# Stepwise substitutions in a nanobody against the MSP domain of cilia- and flagella-associated protein 65

The target was the MSP domain of cilia- and flagella-associated protein 65 from Chlamydomonas reinhardtii, and the binder was a 118-residue nanobody. Every structure and binding effect described here was computed, not measured.

Starting design: EVQLVESGGGLVQPGGSLTLSCAASGFTFSSYTMAWYRQAPGKKRELVAAIVPDGLTEYMDSVKGRFTISRDNAKNSVYLQMNSLRAEDTAVYYCARRDEYRVYAFSWGQGTLVTVSS

Target: FLHSNPEFGPKVELSSRAVAFPPCRPGERVHQTLLIANSGDTPVAFSFGAAGAALGPLFSAKPAAGVVPPQGHVLVALRFAPTDTRPAAANALVTFNGVASNAVSVSLRGAAHTPRLTTDLP

Residues are numbered sequentially along each chain, without an antibody numbering scheme. In the starting design, CDR3 lay along the target's E7 to R17 segment, with binder Y101, V103 and Y104 making backbone hydrogen bonds to target L14, V12 and F8, respectively. Binder Y37, R45, F106 and W108 gathered around the ring of target F8. A second target loop, V99 to A103, met the binder's CDR2 residues A50, L56 and E58, along with R98 from CDR3.

Each step was compared with the parent sequence, meaning the best design up to that point, and only a predicted gain was carried forward.

Step 1. V103I added a methyl group to a CDR3 residue that rested against target P10, V12, F96 and N102. The variant was predicted to bind more weakly. Isoleucine kept the same neighbours, but binder Y104 lost its backbone hydrogen bond to target F8. This pocket was probably already filled by valine, so the extra bulk may have displaced the adjoining backbone.

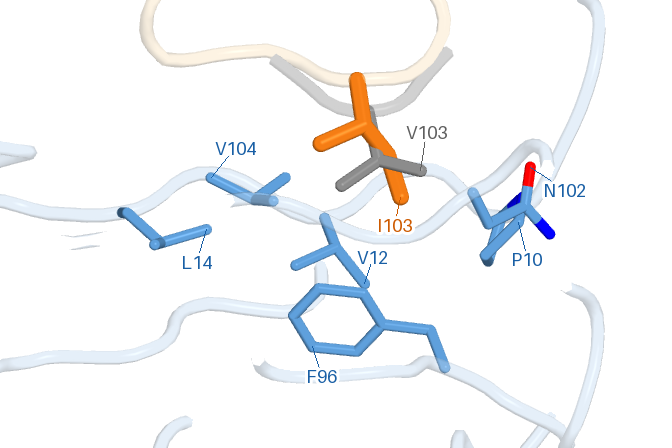
V103I among target P10, V12, F96 and N102, with the old side chain in gray, the new one in orange and target residues in blue. These views use one predicted model apiece and draw its polar contacts as dashes; the text counts only contacts that most of the models share.

Step 2. E58S shortened a CDR2 glutamate that touched target V99 and A100 and hydrogen-bonded to A100 and S101. Predicted binding was about the same. Serine still touched target A100 and bonded to its backbone, which suggests that a small polar group could serve this loop about as well as a long acidic one.

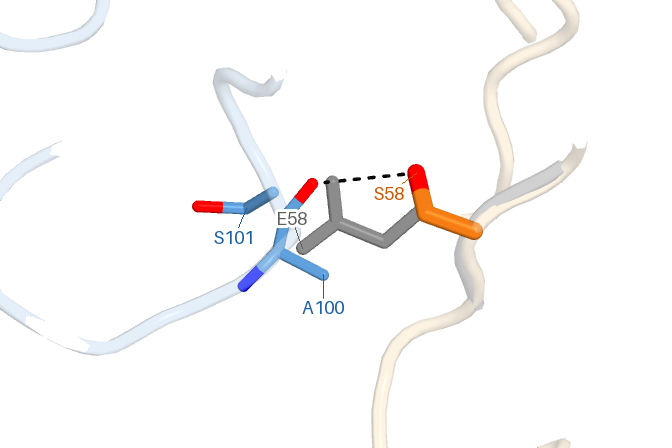
E58S beside target A100 and S101, with the old binder overlaid on the new pose.

Step 3. R98N, Y101Q and V103I were made together in CDR3. Binder R98 had bonded to the backbone of target S101, N102 and A103, Y101 had lain against target S15 to R17, and V103 had occupied the pocket by target F96. The result was a large predicted loss. The binder could no longer be placed reliably, so no new contacts could be read and no single substitution blamed.

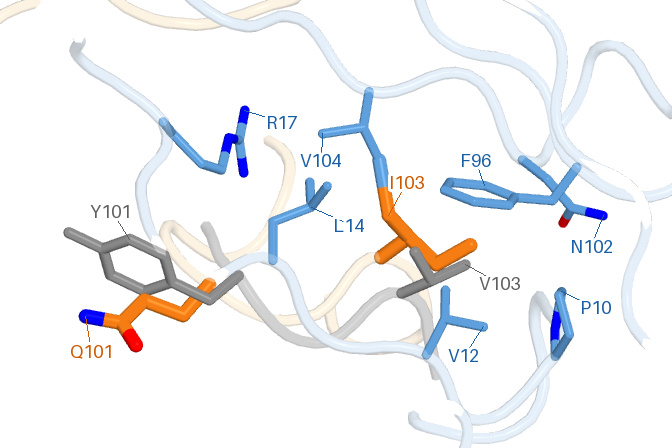
V103I and Y101Q with target V12, L14, R17 and F96.

Step 4. D54I in CDR2 was combined with R98S and R102K in CDR3. Binder D54 had only grazed target L93, whereas R98 had held the target's S101 to A103 backbone and R102 had leaned on target E13. This variant was predicted to bind far more weakly, and its pose was uncertain. Serine is probably too short to reproduce the hydrogen bonds of binder R98, although the other substitutions may have contributed.

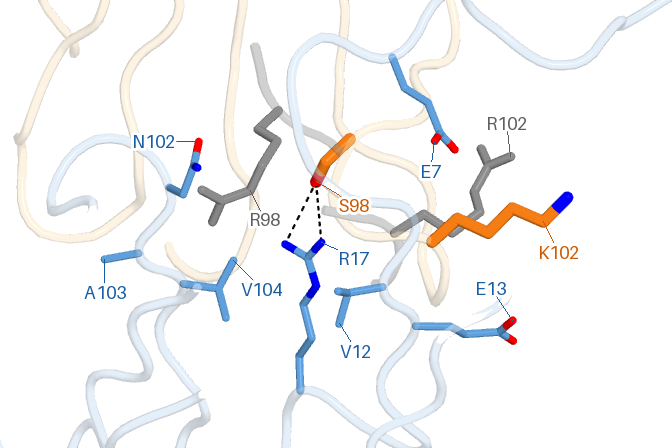
R98S and R102K with target E7, E13, N102 and A103.

Step 5. Y101M replaced the CDR3 tyrosine lying across target S15, S16 and R17. It gave a predicted gain and entered the parent sequence. Methionine kept the backbone bond to target L14 and packed against S16. Elsewhere, binder R98 gained a hydrogen bond to target N102, while binder S31 lost its bond to target R17. A slimmer, flexible side chain may have fitted this strand end more easily than a rigid ring.

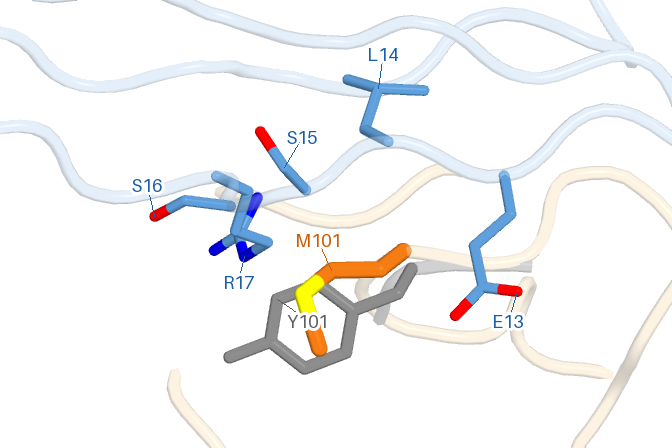
Y101M alongside target residues E13 to R17.

Step 6. S31Q, E58A and R98Y altered one residue in each CDR. Binder S31 had been just within reach of target R17 and S105, E58 had hydrogen-bonded to target A100 and S101, and R98 to target S101 and N102. A large predicted loss followed, with no dependable model of the complex. Removing both side chains that bonded to this target loop is a plausible cause, but the three effects could not be separated.

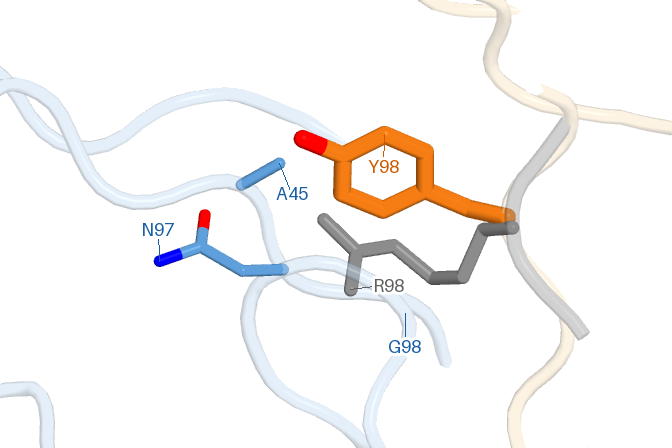
R98Y with target A45, N97 and G98, with the old binder overlaid on the new pose.

Step 7. S31D, E58D and M101L changed the serine near target R17, the glutamate bonded to target A100 and S101, and the methionine on target S16. The combination was predicted to bind more tightly, and all three were carried forward. Binder L101 retained the backbone bond to target L14 and packed against L14, S16 and R17. Binder D31 touched target R17 and bonded to it through its own backbone, while D58 rested on target S101 without the glutamate's hydrogen bonds. Broader packing by leucine or an acidic residue near the target arginine could have helped, but neither was tested alone.

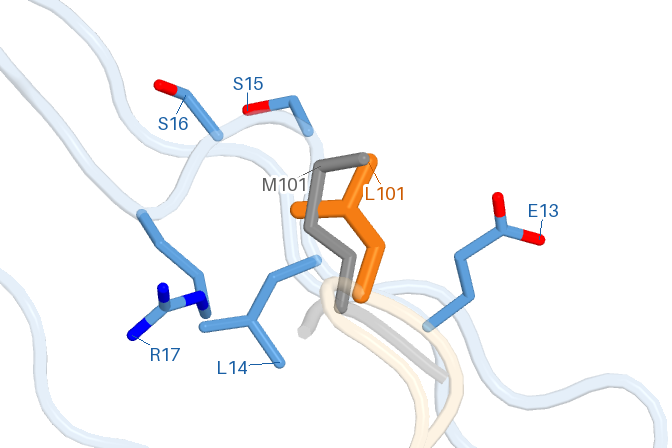
M101L alongside target L14, S16 and R17.

Step 8. D58L, R98W and Y104K came next. Binder D58 had touched target S101, R98 had bonded to the backbone of target S101 and A103, and Y104 had covered target E7, P10, K11 and V12. Predicted binding was far weaker, and no trustworthy pose emerged. Hydrophobic groups facing a polar backbone, or a new positive charge near target K11, might each have been unfavorable.

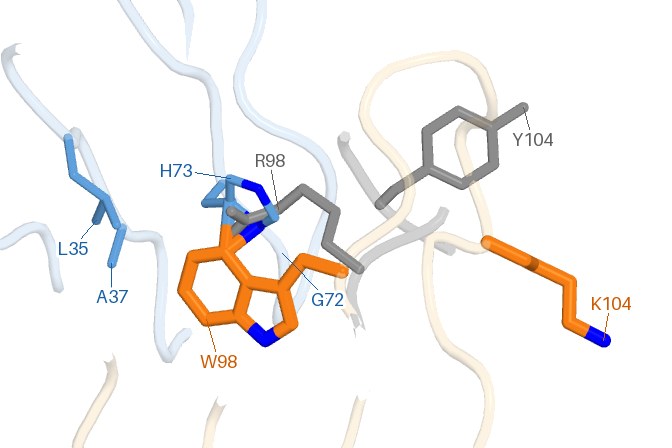
R98W and Y104K with target L35, A37, G72 and H73, with the old binder overlaid on the new pose.

Step 9. V52L lengthened a CDR2 side chain that sat against target L93. This brought a predicted gain, and the variant became the parent sequence. Leucine itself only brushed target L93, A100, S101 and A103, but binder D58 now touched target A100 and hydrogen-bonded to the backbone of S101. The benefit may therefore have been indirect, arising from how CDR2 settled against the loop.

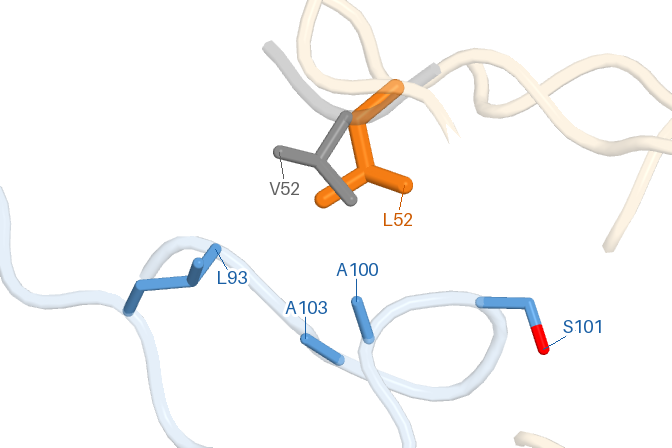
V52L near target L93, A100, S101 and A103.

Step 10. D31E extended a CDR1 aspartate that, in this parent sequence, made only marginal contact with target R17. There was essentially no predicted change, so aspartate stayed. Glutamate reached far enough to form a salt bridge with target R17, but such a pair may barely repay the cost of shedding water and immobilizing two flexible side chains.

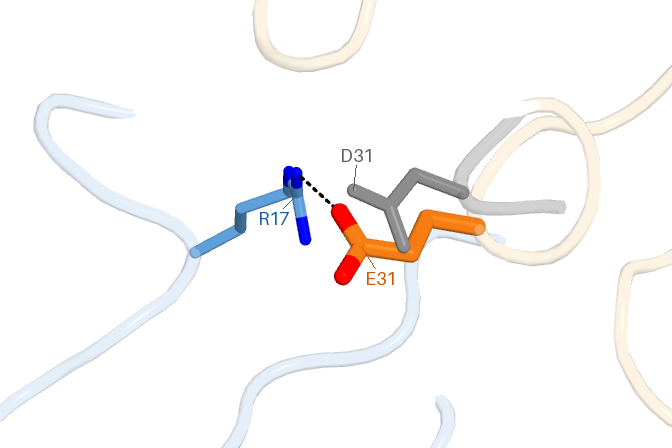
D31E beside target R17.

Step 11. L101R put a positive charge in place of the CDR3 leucine that lay on target L14, S16 and R17. The outcome was a predicted loss. Arginine formed a salt bridge with target E13 and an extra hydrogen bond to the L14 backbone, yet binder E100 lost its packing and salt bridge with target R17. The new charge may have disturbed that neighbouring pair, costing more than its own contacts supplied.

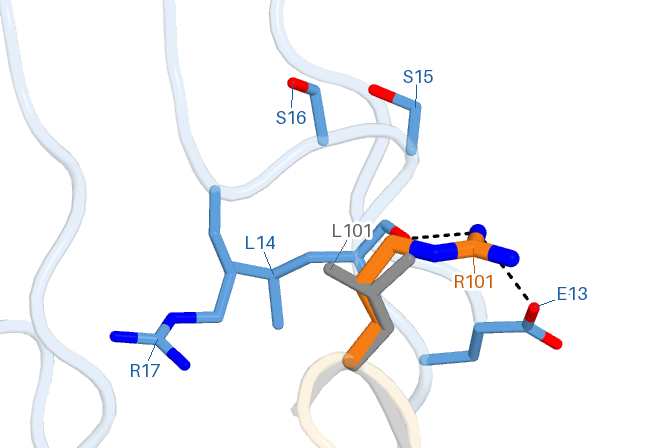
L101R alongside target E13, L14, S16 and R17.

Step 12. R98Q, E100P and Y104S replaced three CDR3 residues: the arginine bonded to target S101 through A103, the glutamate paired with target R17, and the tyrosine over target E7 and P10 to V12. Together they were predicted to weaken binding greatly. The pose was too uncertain to interpret, and this step alone could not show which substitution mattered.

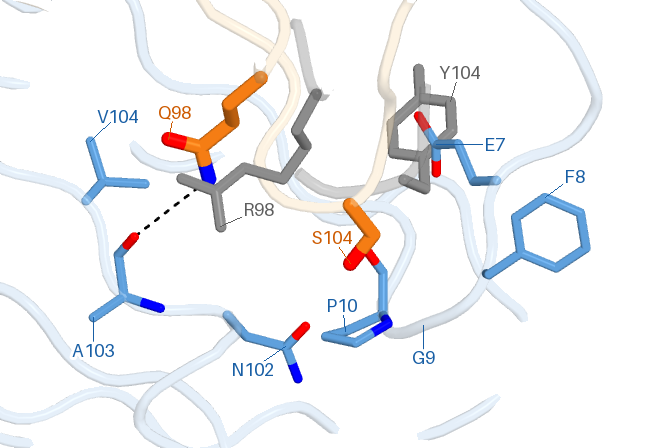
Y104S and R98Q with target E7 to P10 and N102 to V104.

Step 13. D31W, D58Q and R98N were introduced together. Binder D31 had scarcely reached target R17, while D58 and R98 had both hydrogen-bonded to the loop around target S101. The predicted loss was large, and the binder had no well-defined placement. Every multiple substitution that had behaved this way included a replacement of binder R98, which made that position the leading suspect.

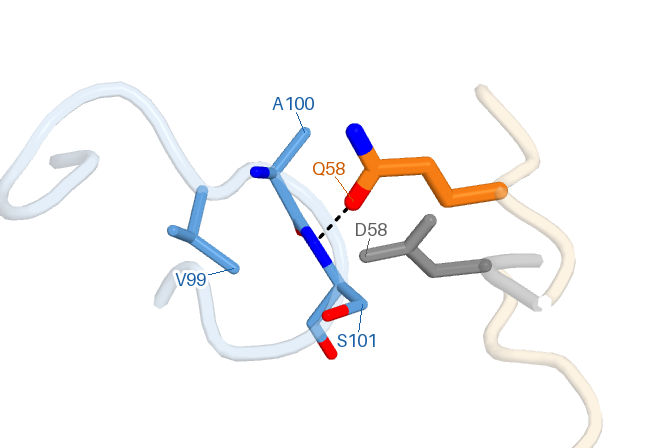
D58Q beside target V99, A100 and S101.

Step 14. Y104S, on its own, removed the ring that covered target E7, P10, K11 and V12. Predicted binding held about level, and the parent sequence kept tyrosine. Serine preserved the backbone bond to target F8, added another to P10 and hydrogen-bonded to E7, while binder R102 gained a salt bridge with target E7. These polar contacts probably offset the lost packing.

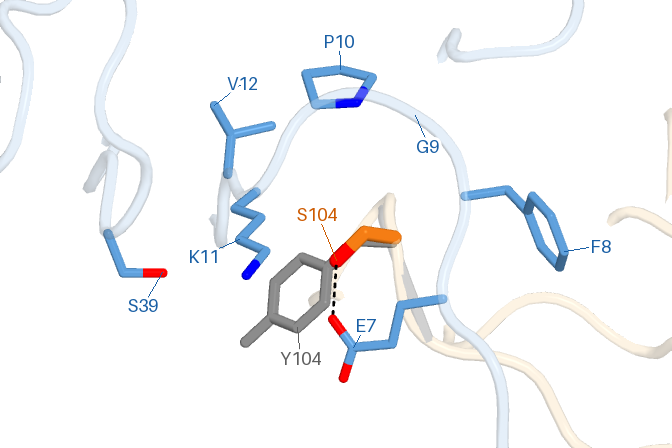
Y104S with target E7 to V12 and S39.

Step 15. E100P, also alone, removed the CDR3 glutamate that formed a salt bridge with target R17. The prediction was little changed, and the substitution was not kept. Proline still touched target R17, which gained hydrogen bonds from binder Y32 and the backbone of binder D31. CDR1 thus seemed able to compensate for the missing charge pair.

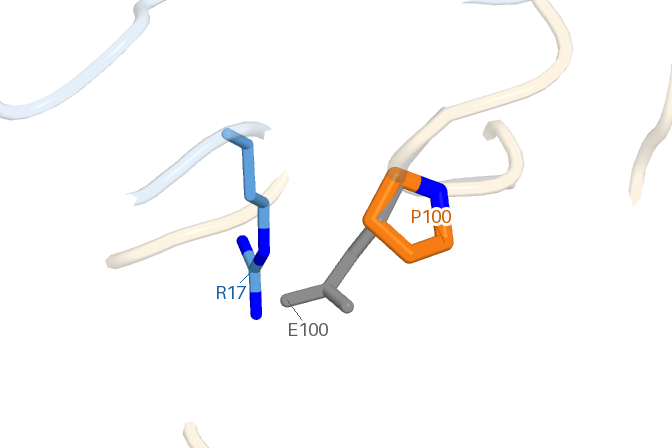
E100P beside target R17.

Step 16. R98N shortened the CDR3 side chain that lay against target N102 and bonded to the backbone of S101, N102 and A103. This single substitution caused a large predicted loss and left no reliable pose. Asparagine can donate hydrogen bonds, but it presumably lacked the reach and the multiple donors of arginine. Losing binder R98 could therefore have been enough to explain the earlier large losses, though their other substitutions were not necessarily harmless.

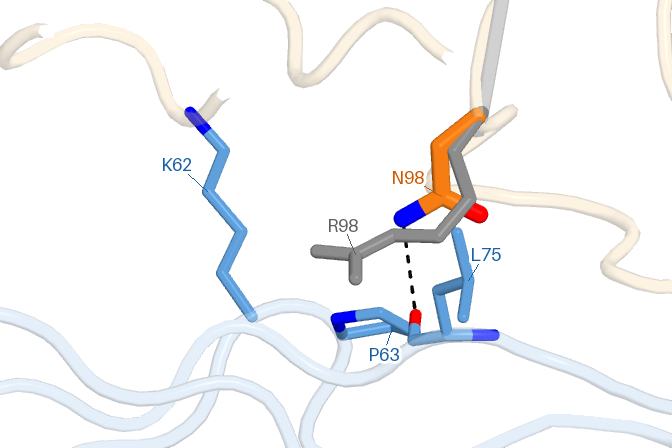
R98N with target K62, P63 and L75, with the old binder overlaid on the new pose.

Step 17. V103I was applied to the current parent sequence, where valine still contacted target P10, V12, F96 and N102. As before, the variant was predicted to bind more weakly. Isoleucine kept target V12 and F96 but lost P10 and N102, and binder W108 lost its hydrogen bond to the backbone of target P6. The same outcome in two backgrounds supported the idea of a pocket with little spare room.

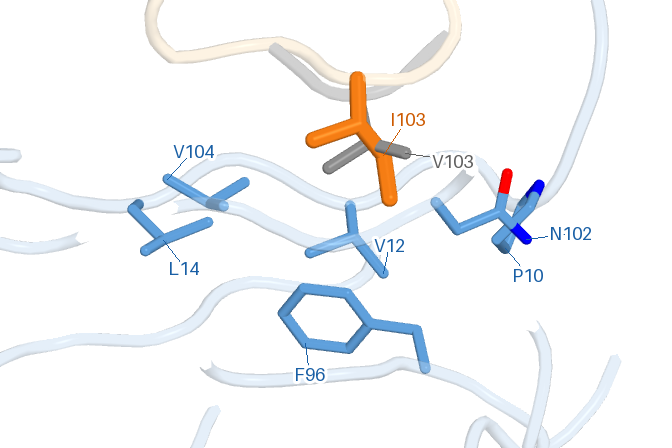
V103I among target P10, V12, L14, F96 and N102.

Step 18. Y104R placed arginine where tyrosine had spanned target E7, P10, K11 and V12. Binding was predicted to be much weaker, and the complex could not be modelled with confidence. Since serine had been tolerated, loss of the ring was an unlikely explanation. A long cationic side chain may instead have been repelled by target K11, though there were no reliable contacts to confirm this.

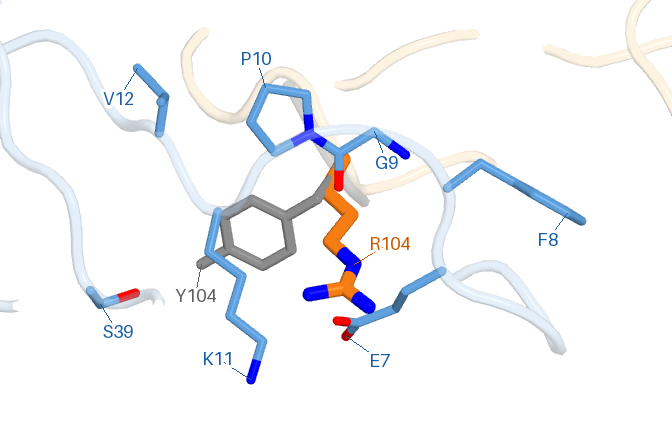
Y104R with target E7, P10, K11 and V12.

Step 19. D58L exchanged the CDR2 aspartate, which touched target A100 and S101 and bonded to the S101 backbone, for a nonpolar residue of similar shape. It produced a large predicted loss. Leucine touched only target A100, and binder A50 lost its contact with target S101. Glutamate, serine and aspartate can all hydrogen-bond to this loop, so leucine probably left polar target groups without a partner.

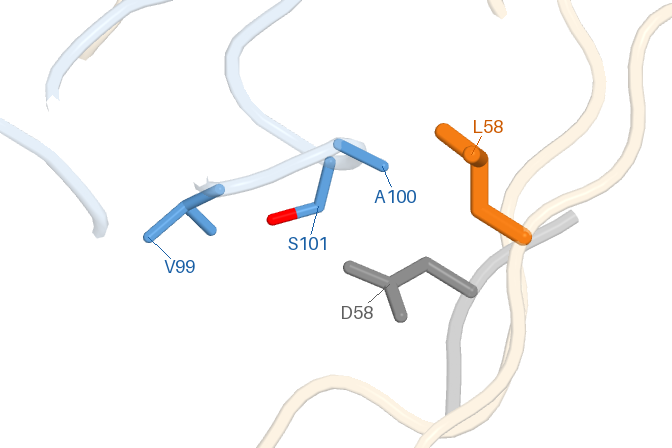
D58L beside target V99, A100 and S101.

The best design was the parent sequence established in step 9, which differed from the start by S31D, V52L, E58D and Y101L. It was predicted to bind far more tightly than the starting design, and its interface was modelled with confidence.

Final design: EVQLVESGGGLVQPGGSLTLSCAASGFTFSDYTMAWYRQAPGKKRELVAAILPDGLTDYMDSVKGRFTISRDNAKNSVYLQMNSLRAEDTAVYYCARRDELRVYAFSWGQGTLVTVSS

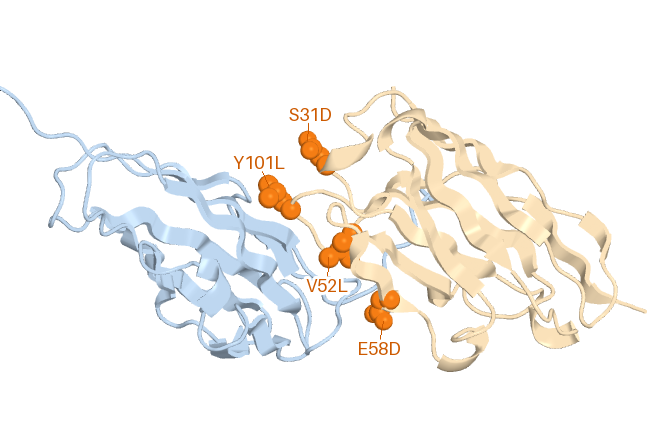
The whole final complex, with the target in pale blue, the binder in pale orange and the side chains that differ from the start as orange spheres.

Against this target, the predictions favored a CDR3 that paired its backbone with target F8, V12 and L14 and presented arginine at position 98 to the target's S101 to A103 loop. Every variant lacking that arginine showed a large predicted loss. Binder position 103 preferred valine to the larger isoleucine. Position 101 did best with a nonaromatic hydrophobic residue: methionine improved on tyrosine, and leucine outperformed arginine. Binder Y37, R45, F106 and W108 still surrounded target F8 in the final design, but they were never varied, so their importance was untested.

In CDR2, the predictions favored leucine at position 52 and a hydrogen-bonding side chain at 58, facing target A100 and S101. There was more freedom at binder positions 31 (aspartate or glutamate), 100 (glutamate or proline) and 104 (tyrosine or serine). The binder substitutions they argued against were replacing R98, enlarging V103, putting leucine at 58, and introducing arginine at 101 or 104.